# Fitting a minibinder to a W2 domain

How does a small protein hold on to a surface that is partly oily and partly polar? This site, on a W2 domain-containing protein from Acrobeloides nanus, mixes aliphatic and aromatic side chains with amides, hydroxyls and carboxylates. Covering the first kind releases water, while burying the second has a cost unless a partner is supplied.

The target sequence, possibly one domain of the protein: MDNVAKNVFASFLALPPVEKGLSGFKKLCKEWTLIWTNYYKPPQSQTQMLHAIEERAAEISSFQKIVPNIIHFLFNDVDVLNEDVILDWYDNLPEDSPLKELVKPVIEWLREDSDDEDSDEEDSDKEN

The starting 81-residue minibinder: PSEEEKRRHFEDLLFVLRQIAELEAEGKEENAEYIRGLKKIAKIILDAIGMTMEEIKELIKKEDPEQAERLIKILEEVYAQ

A model of the two together, with the target as the first chain:
Amino acid sequence: MDNVAKNVFASFLALPPVEKGLSGFKKLCKEWTLIWTNYYKPPQSQTQMLHAIEERAAEISSFQKIVPNIIHFLFNDVDVLNEDVILDWYDNLPEDSPLKELVKPVIEWLREDSDDEDSDEEDSDKEN
Amino acid sequence: PSEEEKRRHFEDLLFVLRQIAELEAEGKEENAEYIRGLKKIAKIILDAIGMTMEEIKELIKKEDPEQAERLIKILEEVYAQ
């Protein structure tokens, strides 16, 4: 029962259209919106999605190179990954992981946009 | 799984079965690897769904009566993996 989200996403990443590269990933990912909406809303499922990405990147260097683009797409276009999940995952990456440096620009981009949005929303709740 | 979780798993399974059916209808040999990958995903969902094959088949008949016979055949192939 554990790891269902990870195993589904790992198998999705291995589908032939996705193996062709980022363009195939984006197209198929958009076609699968129902699954992302139904099963990946819990933060635990999103963390499993990131773990599947992490594991494939460790095995396949050509996939590793596009991980920043994949994470950006899953957050910005698909809206399946929440910012807090991505940031927590990044903070827990091993310091010697190649992903730590590789995805850093995406993390910095997330923090910049989030700071603007959090500032606007926080004013509404602070008096209580 | 809760009844709500079972329903979401069923919706995901049905979606994947429909993708397999669509690719099989194209009849292209080049889709064989893609179909196998989709069946693997369907199997992962099926193993987690918490429903009997009889329950799943009845839901397929209710939700997609026009394609039910075809989708059930694919479901049985996934189960036999």

All structures here, and all effects on binding, are computed rather than measured. Every change is made in the binder, and each candidate is built from and compared with the current lead, initially the starting design.

## Around the target's Leu15 and Trp32

The first candidate combines H9D, L38K and I41R. The binder's His9 rests against the target's Tyr39, Leu38 against its Leu15 and Trp32, and Ile41 against its Ser11, Phe12, Leu15 and Trp32. Is affinity gained or lost? The prediction is a large loss, with no reliable pose. Two positive charges probably fit poorly on this oily patch.

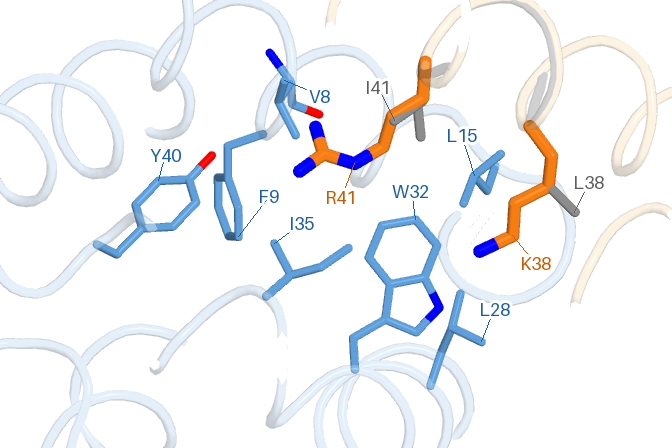
I41R and L38K laid onto the lead's pose near target Leu15 and Trp32, with old side chains gray, new ones orange and target residues blue. Throughout, dashed lines are the polar contacts of just the one model drawn; the text counts only contacts that most of the models share.

Next come R8N, F15Y and I41W. Arg8 touches the target's Asn38, Phe15 covers its Trp32 and Ile35, and Ile41 sits mid-patch. Is binding better? No, it is predicted to be far worse, and the binder's placement becomes uncertain. Tryptophan is hydrophobic but may be too bulky here.

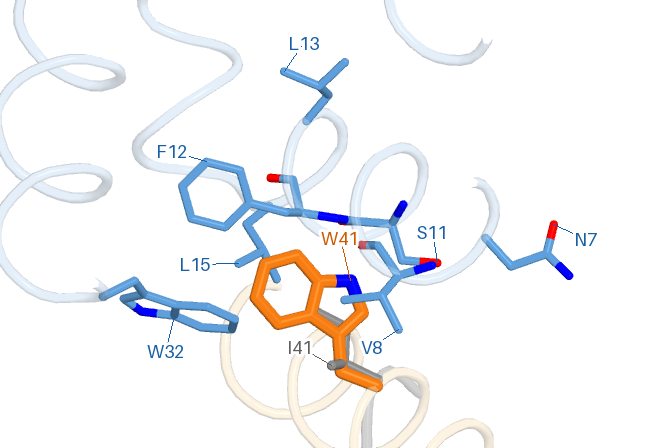
I41W laid onto the lead's pose, near target Phe12, Leu15 and Trp32.

Consider E11Q, G37Q and I41L. Glu11 hydrogen-bonds to the target's Asn38, Gly37 grazes its Leu15, and Ile41 meets its Phe12 and neighbors. Is this worth synthesizing for tighter binding? No, modelled binding is much poorer, with no dependable complex. Leucine's different branching could matter, as could crowding where glycine stood.

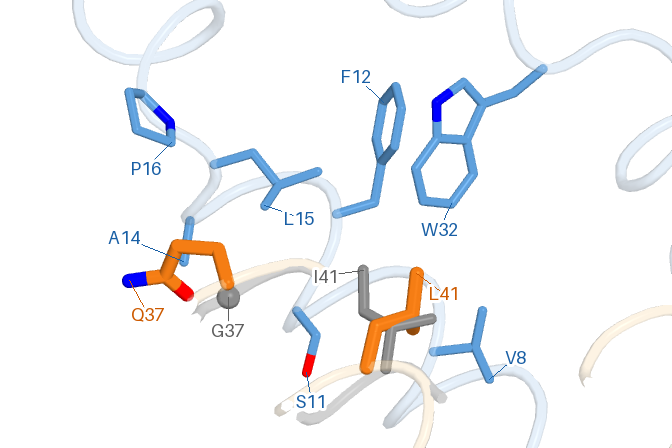
I41L and G37Q beside target Phe12, Leu15 and Trp32.

Now take Y34M and I44D. Tyr34 lies across the target's Leu15, Pro16 and Pro17, and Ile44 against its Asn7 and Val8. Does affinity rise or fall? It is predicted to fall sharply. Met34 misses Pro16, and Asp44 gives up Val8 while hydrogen-bonding to the target's Ser11. That bond apparently cannot repay the lost nonpolar contact.

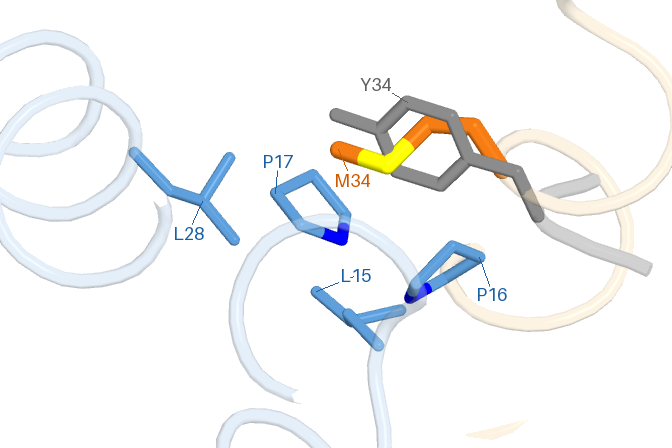
Y34M next to target Leu15, Pro16 and Pro17.

I41N and A48L replace the central isoleucine over the target's Phe12 and the alanine against its Val4. Do they improve binding? No, the computed result is far worse and yields no trustworthy pose. An amide may be stranded among hydrophobic groups, or the larger leucine may prop the helices apart.

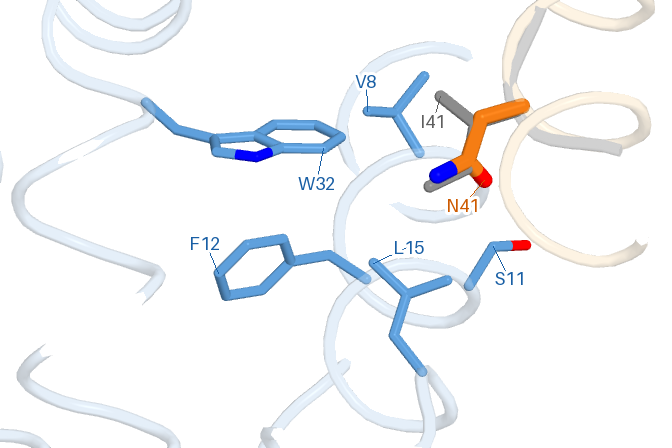
I41N laid onto the lead's pose, facing target Phe12, Leu15 and Trp32.

F15V and V16I alter neighbors facing the target's Trp32 and Ile35, which Phe15 covers and Val16 only brushes. Should we make this one? No, it is expected to bind far less well. Both new residues contact Ile35 but not Trp32, although the binder's Gln19 gains a hydrogen bond to that tryptophan. Valine is probably too short to replace the ring.

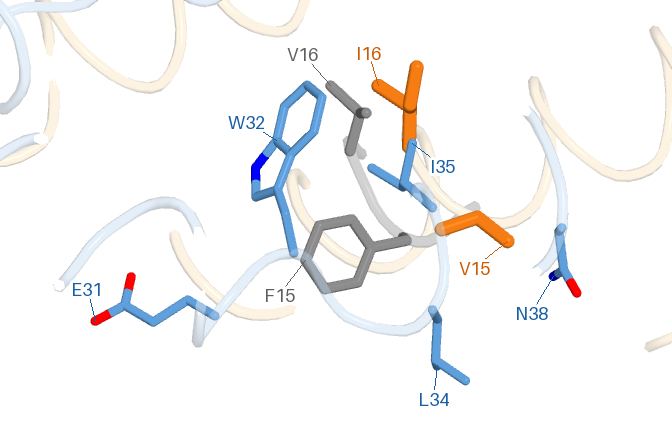
F15V and V16I opposite target Trp32 and Ile35.

What about R8E with L38F, where Arg8 meets the target's Asn38 and Leu38 its Leu15 and Trp32? Gain or loss? A large predicted loss, without a credible pose. The ring may overfill the leucine's space, but the charge reversal could also be responsible.

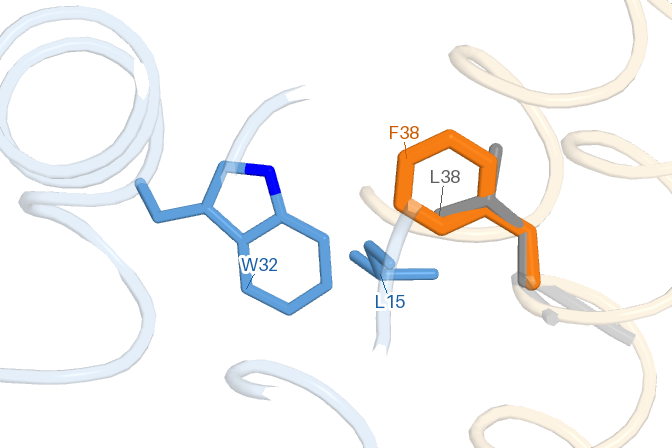
L38F laid onto the lead's pose, by target Leu15 and Trp32.

L38E and I44H replace that same leucine and the isoleucine on the target's Asn7 and Val8. Is binding better? It is predicted to be worse, though the drop is smaller than the earlier ones. Glu38 keeps only Trp32, His44 trades Val8 for a hydrogen bond to Ser11, and the binder's His9 gains one to the target's Tyr39. Again, polar bonds seem a poor exchange for hydrophobic packing.

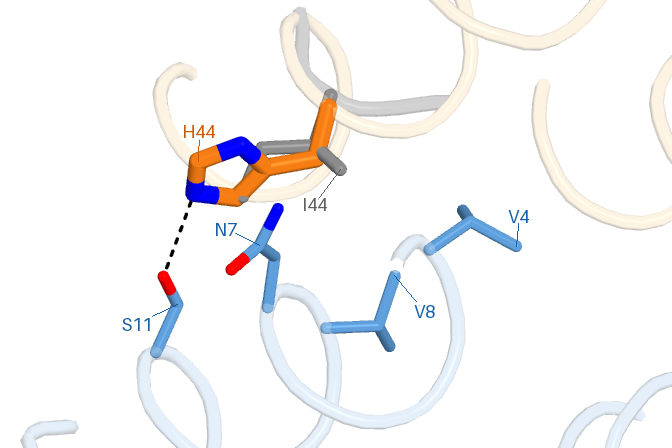
I44H near target Asn7, Val8 and Ser11.

## The target's proline pair and Asn38

Take R8M, F15R and Y34W. The old residues touch, respectively, the target's Asn38, its Trp32 and Ile35, and its Leu15 and two prolines. Is this worth making? No, predicted binding drops steeply and no pose is convincing. A charge replacing Phe15 is one plausible cause among the three.

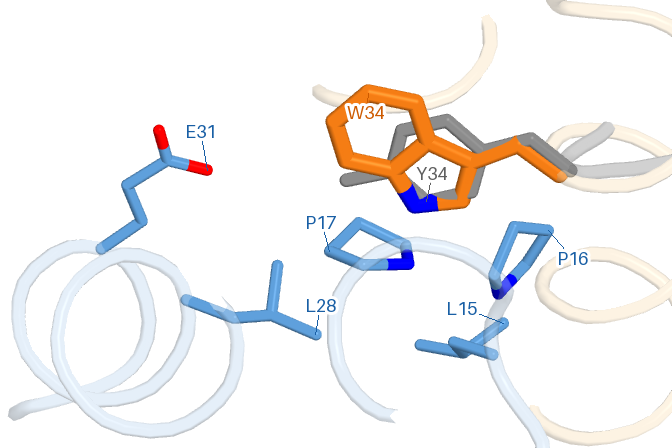
Y34W beside target Leu15, Pro16 and Pro17.

E11L, Y34G and L38Y change the glutamate bonded to the target's Asn38, the tyrosine on its prolines and the leucine on its Leu15 and Trp32. Does affinity go up or down? Far down in the prediction, with no settled placement. Glycine removes a broad contact and tends to loosen helices, while tyrosine may crowd position 38.

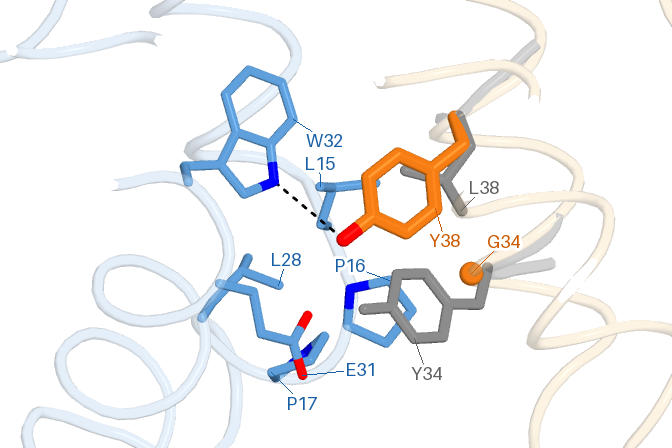
L38Y and Y34G near target Leu15, Pro17 and Trp32.

## Along the target's Val8, Ile35 and Tyr39

In A32E and I45L, the binder's Ala32 has no consistent target contact and Ile45 just reaches the target's Val8. Is binding better? Yes, it is predicted to be, and this becomes the current lead, carrying both changes forward. Glu32 also makes no lasting contact, while Leu45 lightly touches the target's Tyr39 as well as Val8. So small a difference does not really explain the gain.

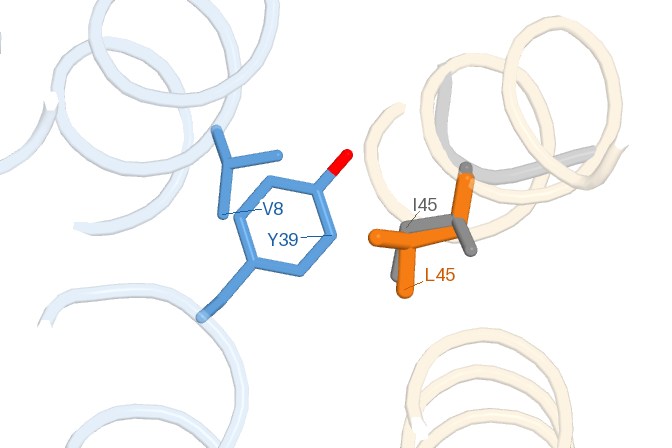
I45L by target Val8 and Tyr39.

Next are D12N, E29P and I44V. Asp12 contacts the target's Ile35 and hydrogen-bonds to its Asn38, Glu29 has no regular partner, and Ile44 meets its Asn7 and Val8. Worth synthesizing? No, binding is expected to be much weaker. Asn12 preserves the old contacts, but Val44 loses Val8, and Pro29 may disturb its helix without engaging the target.

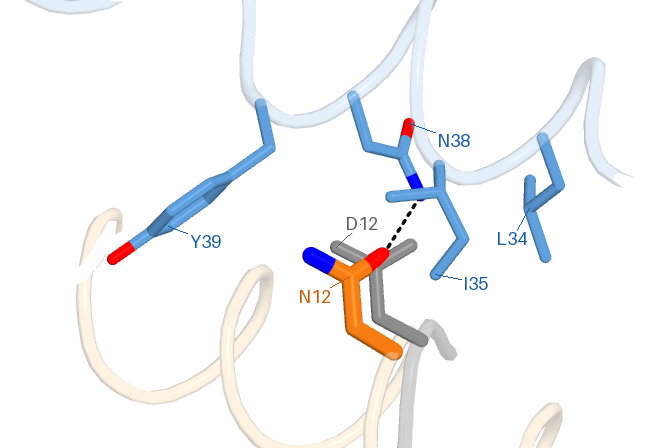
D12N facing target Ile35 and Asn38.

E11L and K40M replace the glutamate hydrogen-bonded to the target's Asn38 and a lysine skimming its Ser11. Is affinity gained or lost? Neither, by prediction, so the lead stays. Leu11 only brushes the target's Leu34, and Met40 still skims Ser11. The lost hydrogen bond looks dispensable.

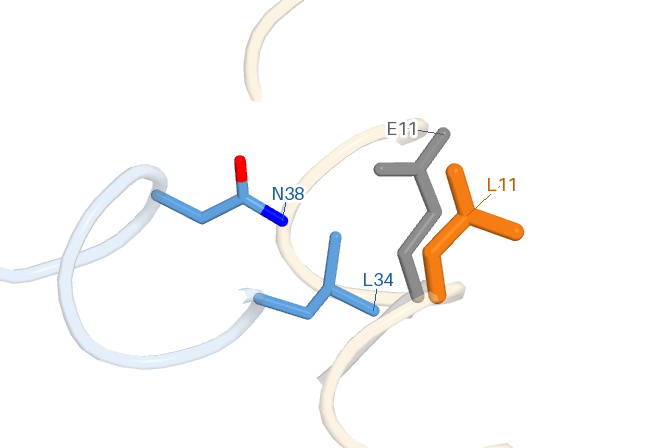
E11L near target Leu34 and Asn38.

Now pair F15Y with I44H. In the current lead, Phe15 covers the target's Trp32, Leu34 and Ile35, and Ile44 its Asn7 and Val8. Does binding improve? No, it is modelled as far worse. Tyr15 hydrogen-bonds to the backbone of the target's Glu31 but loses Leu34, and His44 again exchanges Val8 for Ser11. The binder's Asp12 also packs less against the target's Asn38. Leaving Val8 may be the main cost.

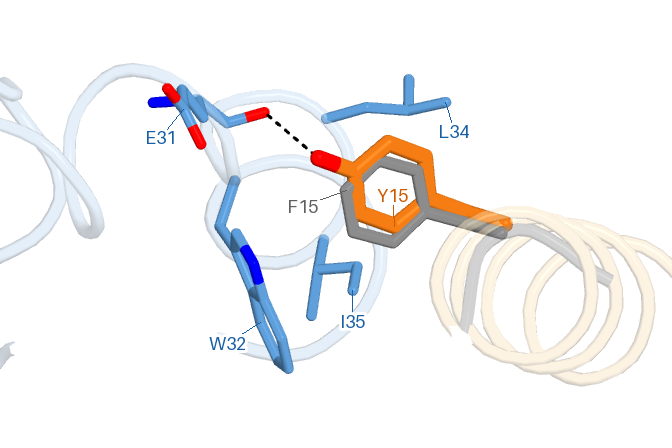
F15Y among target Glu31, Trp32, Leu34 and Ile35.

Suppose F15Y comes with L45F instead, replacing that same phenylalanine and the leucine grazing the target's Val8 and Tyr39. Is this worth making? Probably not, as predicted binding is about unchanged. Tyr15 keeps its packing and adds the Glu31 backbone bond, Phe45 settles against Val8 and Ile35, and Ile44 takes over the target's Val4 from Ala48. Tyrosine can evidently be accommodated, which casts more suspicion on I44H in the previous candidate.

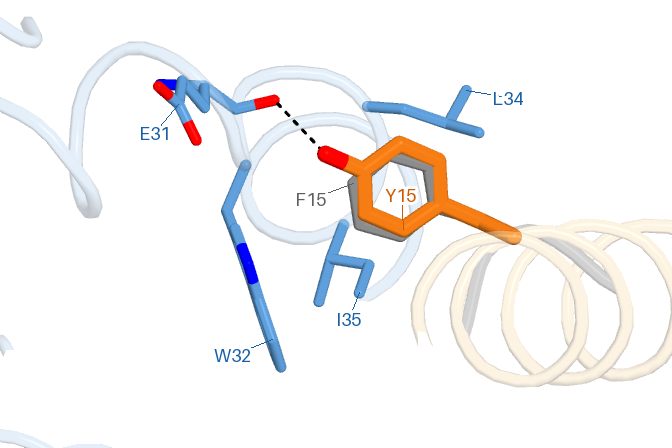
F15Y with target Glu31, Trp32, Leu34 and Ile35.

Consider D12S, Q19K and L45W. Asp12 engages the target's Ile35 and Asn38, Gln19 has no stable contact, and Leu45 lightly meets its Val8 and Tyr39. Gain or loss? A predicted gain, and all three pass into the new lead. Trp45 lies against Val8, Ile35 and Tyr39, and Lys19 forms a salt bridge with the target's Glu31. Ser12 gives up the Asn38 bond and merely brushes Ile35 and Tyr39. The small serine may make room for the indole, though no change is tested alone.

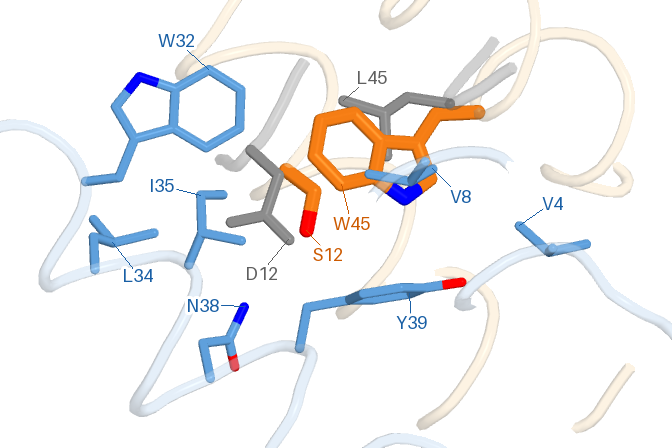
L45W and D12S near target Val8, Ile35, Asn38 and Tyr39.

## The target's Glu19 and Glu31

F15Y, K19Q and E33D alter the ring on the target's Trp32 and Ile35, the lysine paired with its Glu31, and a glutamate resting on its Pro16 near the like charge of its Glu19. Is binding better? No, the prediction is worse, and the lead stands. Tyr15 makes its backbone bond, but the salt bridge vanishes and Asp33 hardly reaches Pro16. The binder's Val16 gains contact with Trp32 while Leu38 loses it. The missing bridge and shifted packing may both contribute.

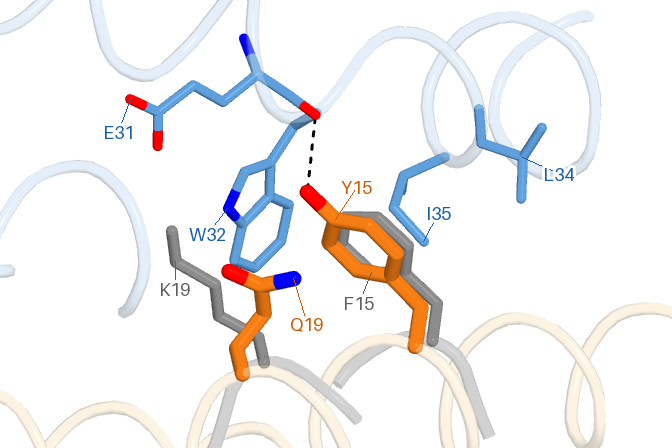
F15Y and K19Q beside target Glu31 and Trp32.

## What the site asks for

The best design carries D12S, Q19K, A32E and I45W. Its modelled interface is confident, and its predicted binding is far better than the starting design's.

Its sequence: PSEEEKRRHFESLLFVLRKIAELEAEGKEENEEYIRGLKKIAKIWLDAIGMTMEEIKELIKKEDPEQAERLIKILEEVYAQ

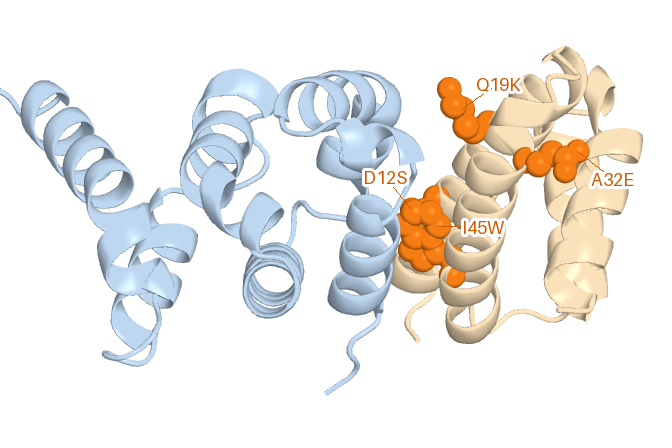
The final complex, with the target pale blue, the binder pale orange and side chains differing from the start as orange spheres.

The predictions favor a closely fitted hydrophobic center: binder Ile41 and Leu38 over the target's Leu15 and Trp32, an aromatic ring at 15 on its Trp32 and Ile35, Tyr34 on its prolines, and Ile44 reaching its Val8. Binder Arg8, His9 and Ala48 keep outer contacts with the target's Asn38, Tyr39 and Val4. The favored additions are a large aromatic at 45, together with a small residue at 12, and a lysine at 19 facing the target's Glu31.

They argue against charge or extra bulk at binder positions 38 and 41, shrinking 15 or 34, and trading hydrophobic contact at 44 for a hydrogen bond. Because the changes come in groups, each of these preferences remains an inference.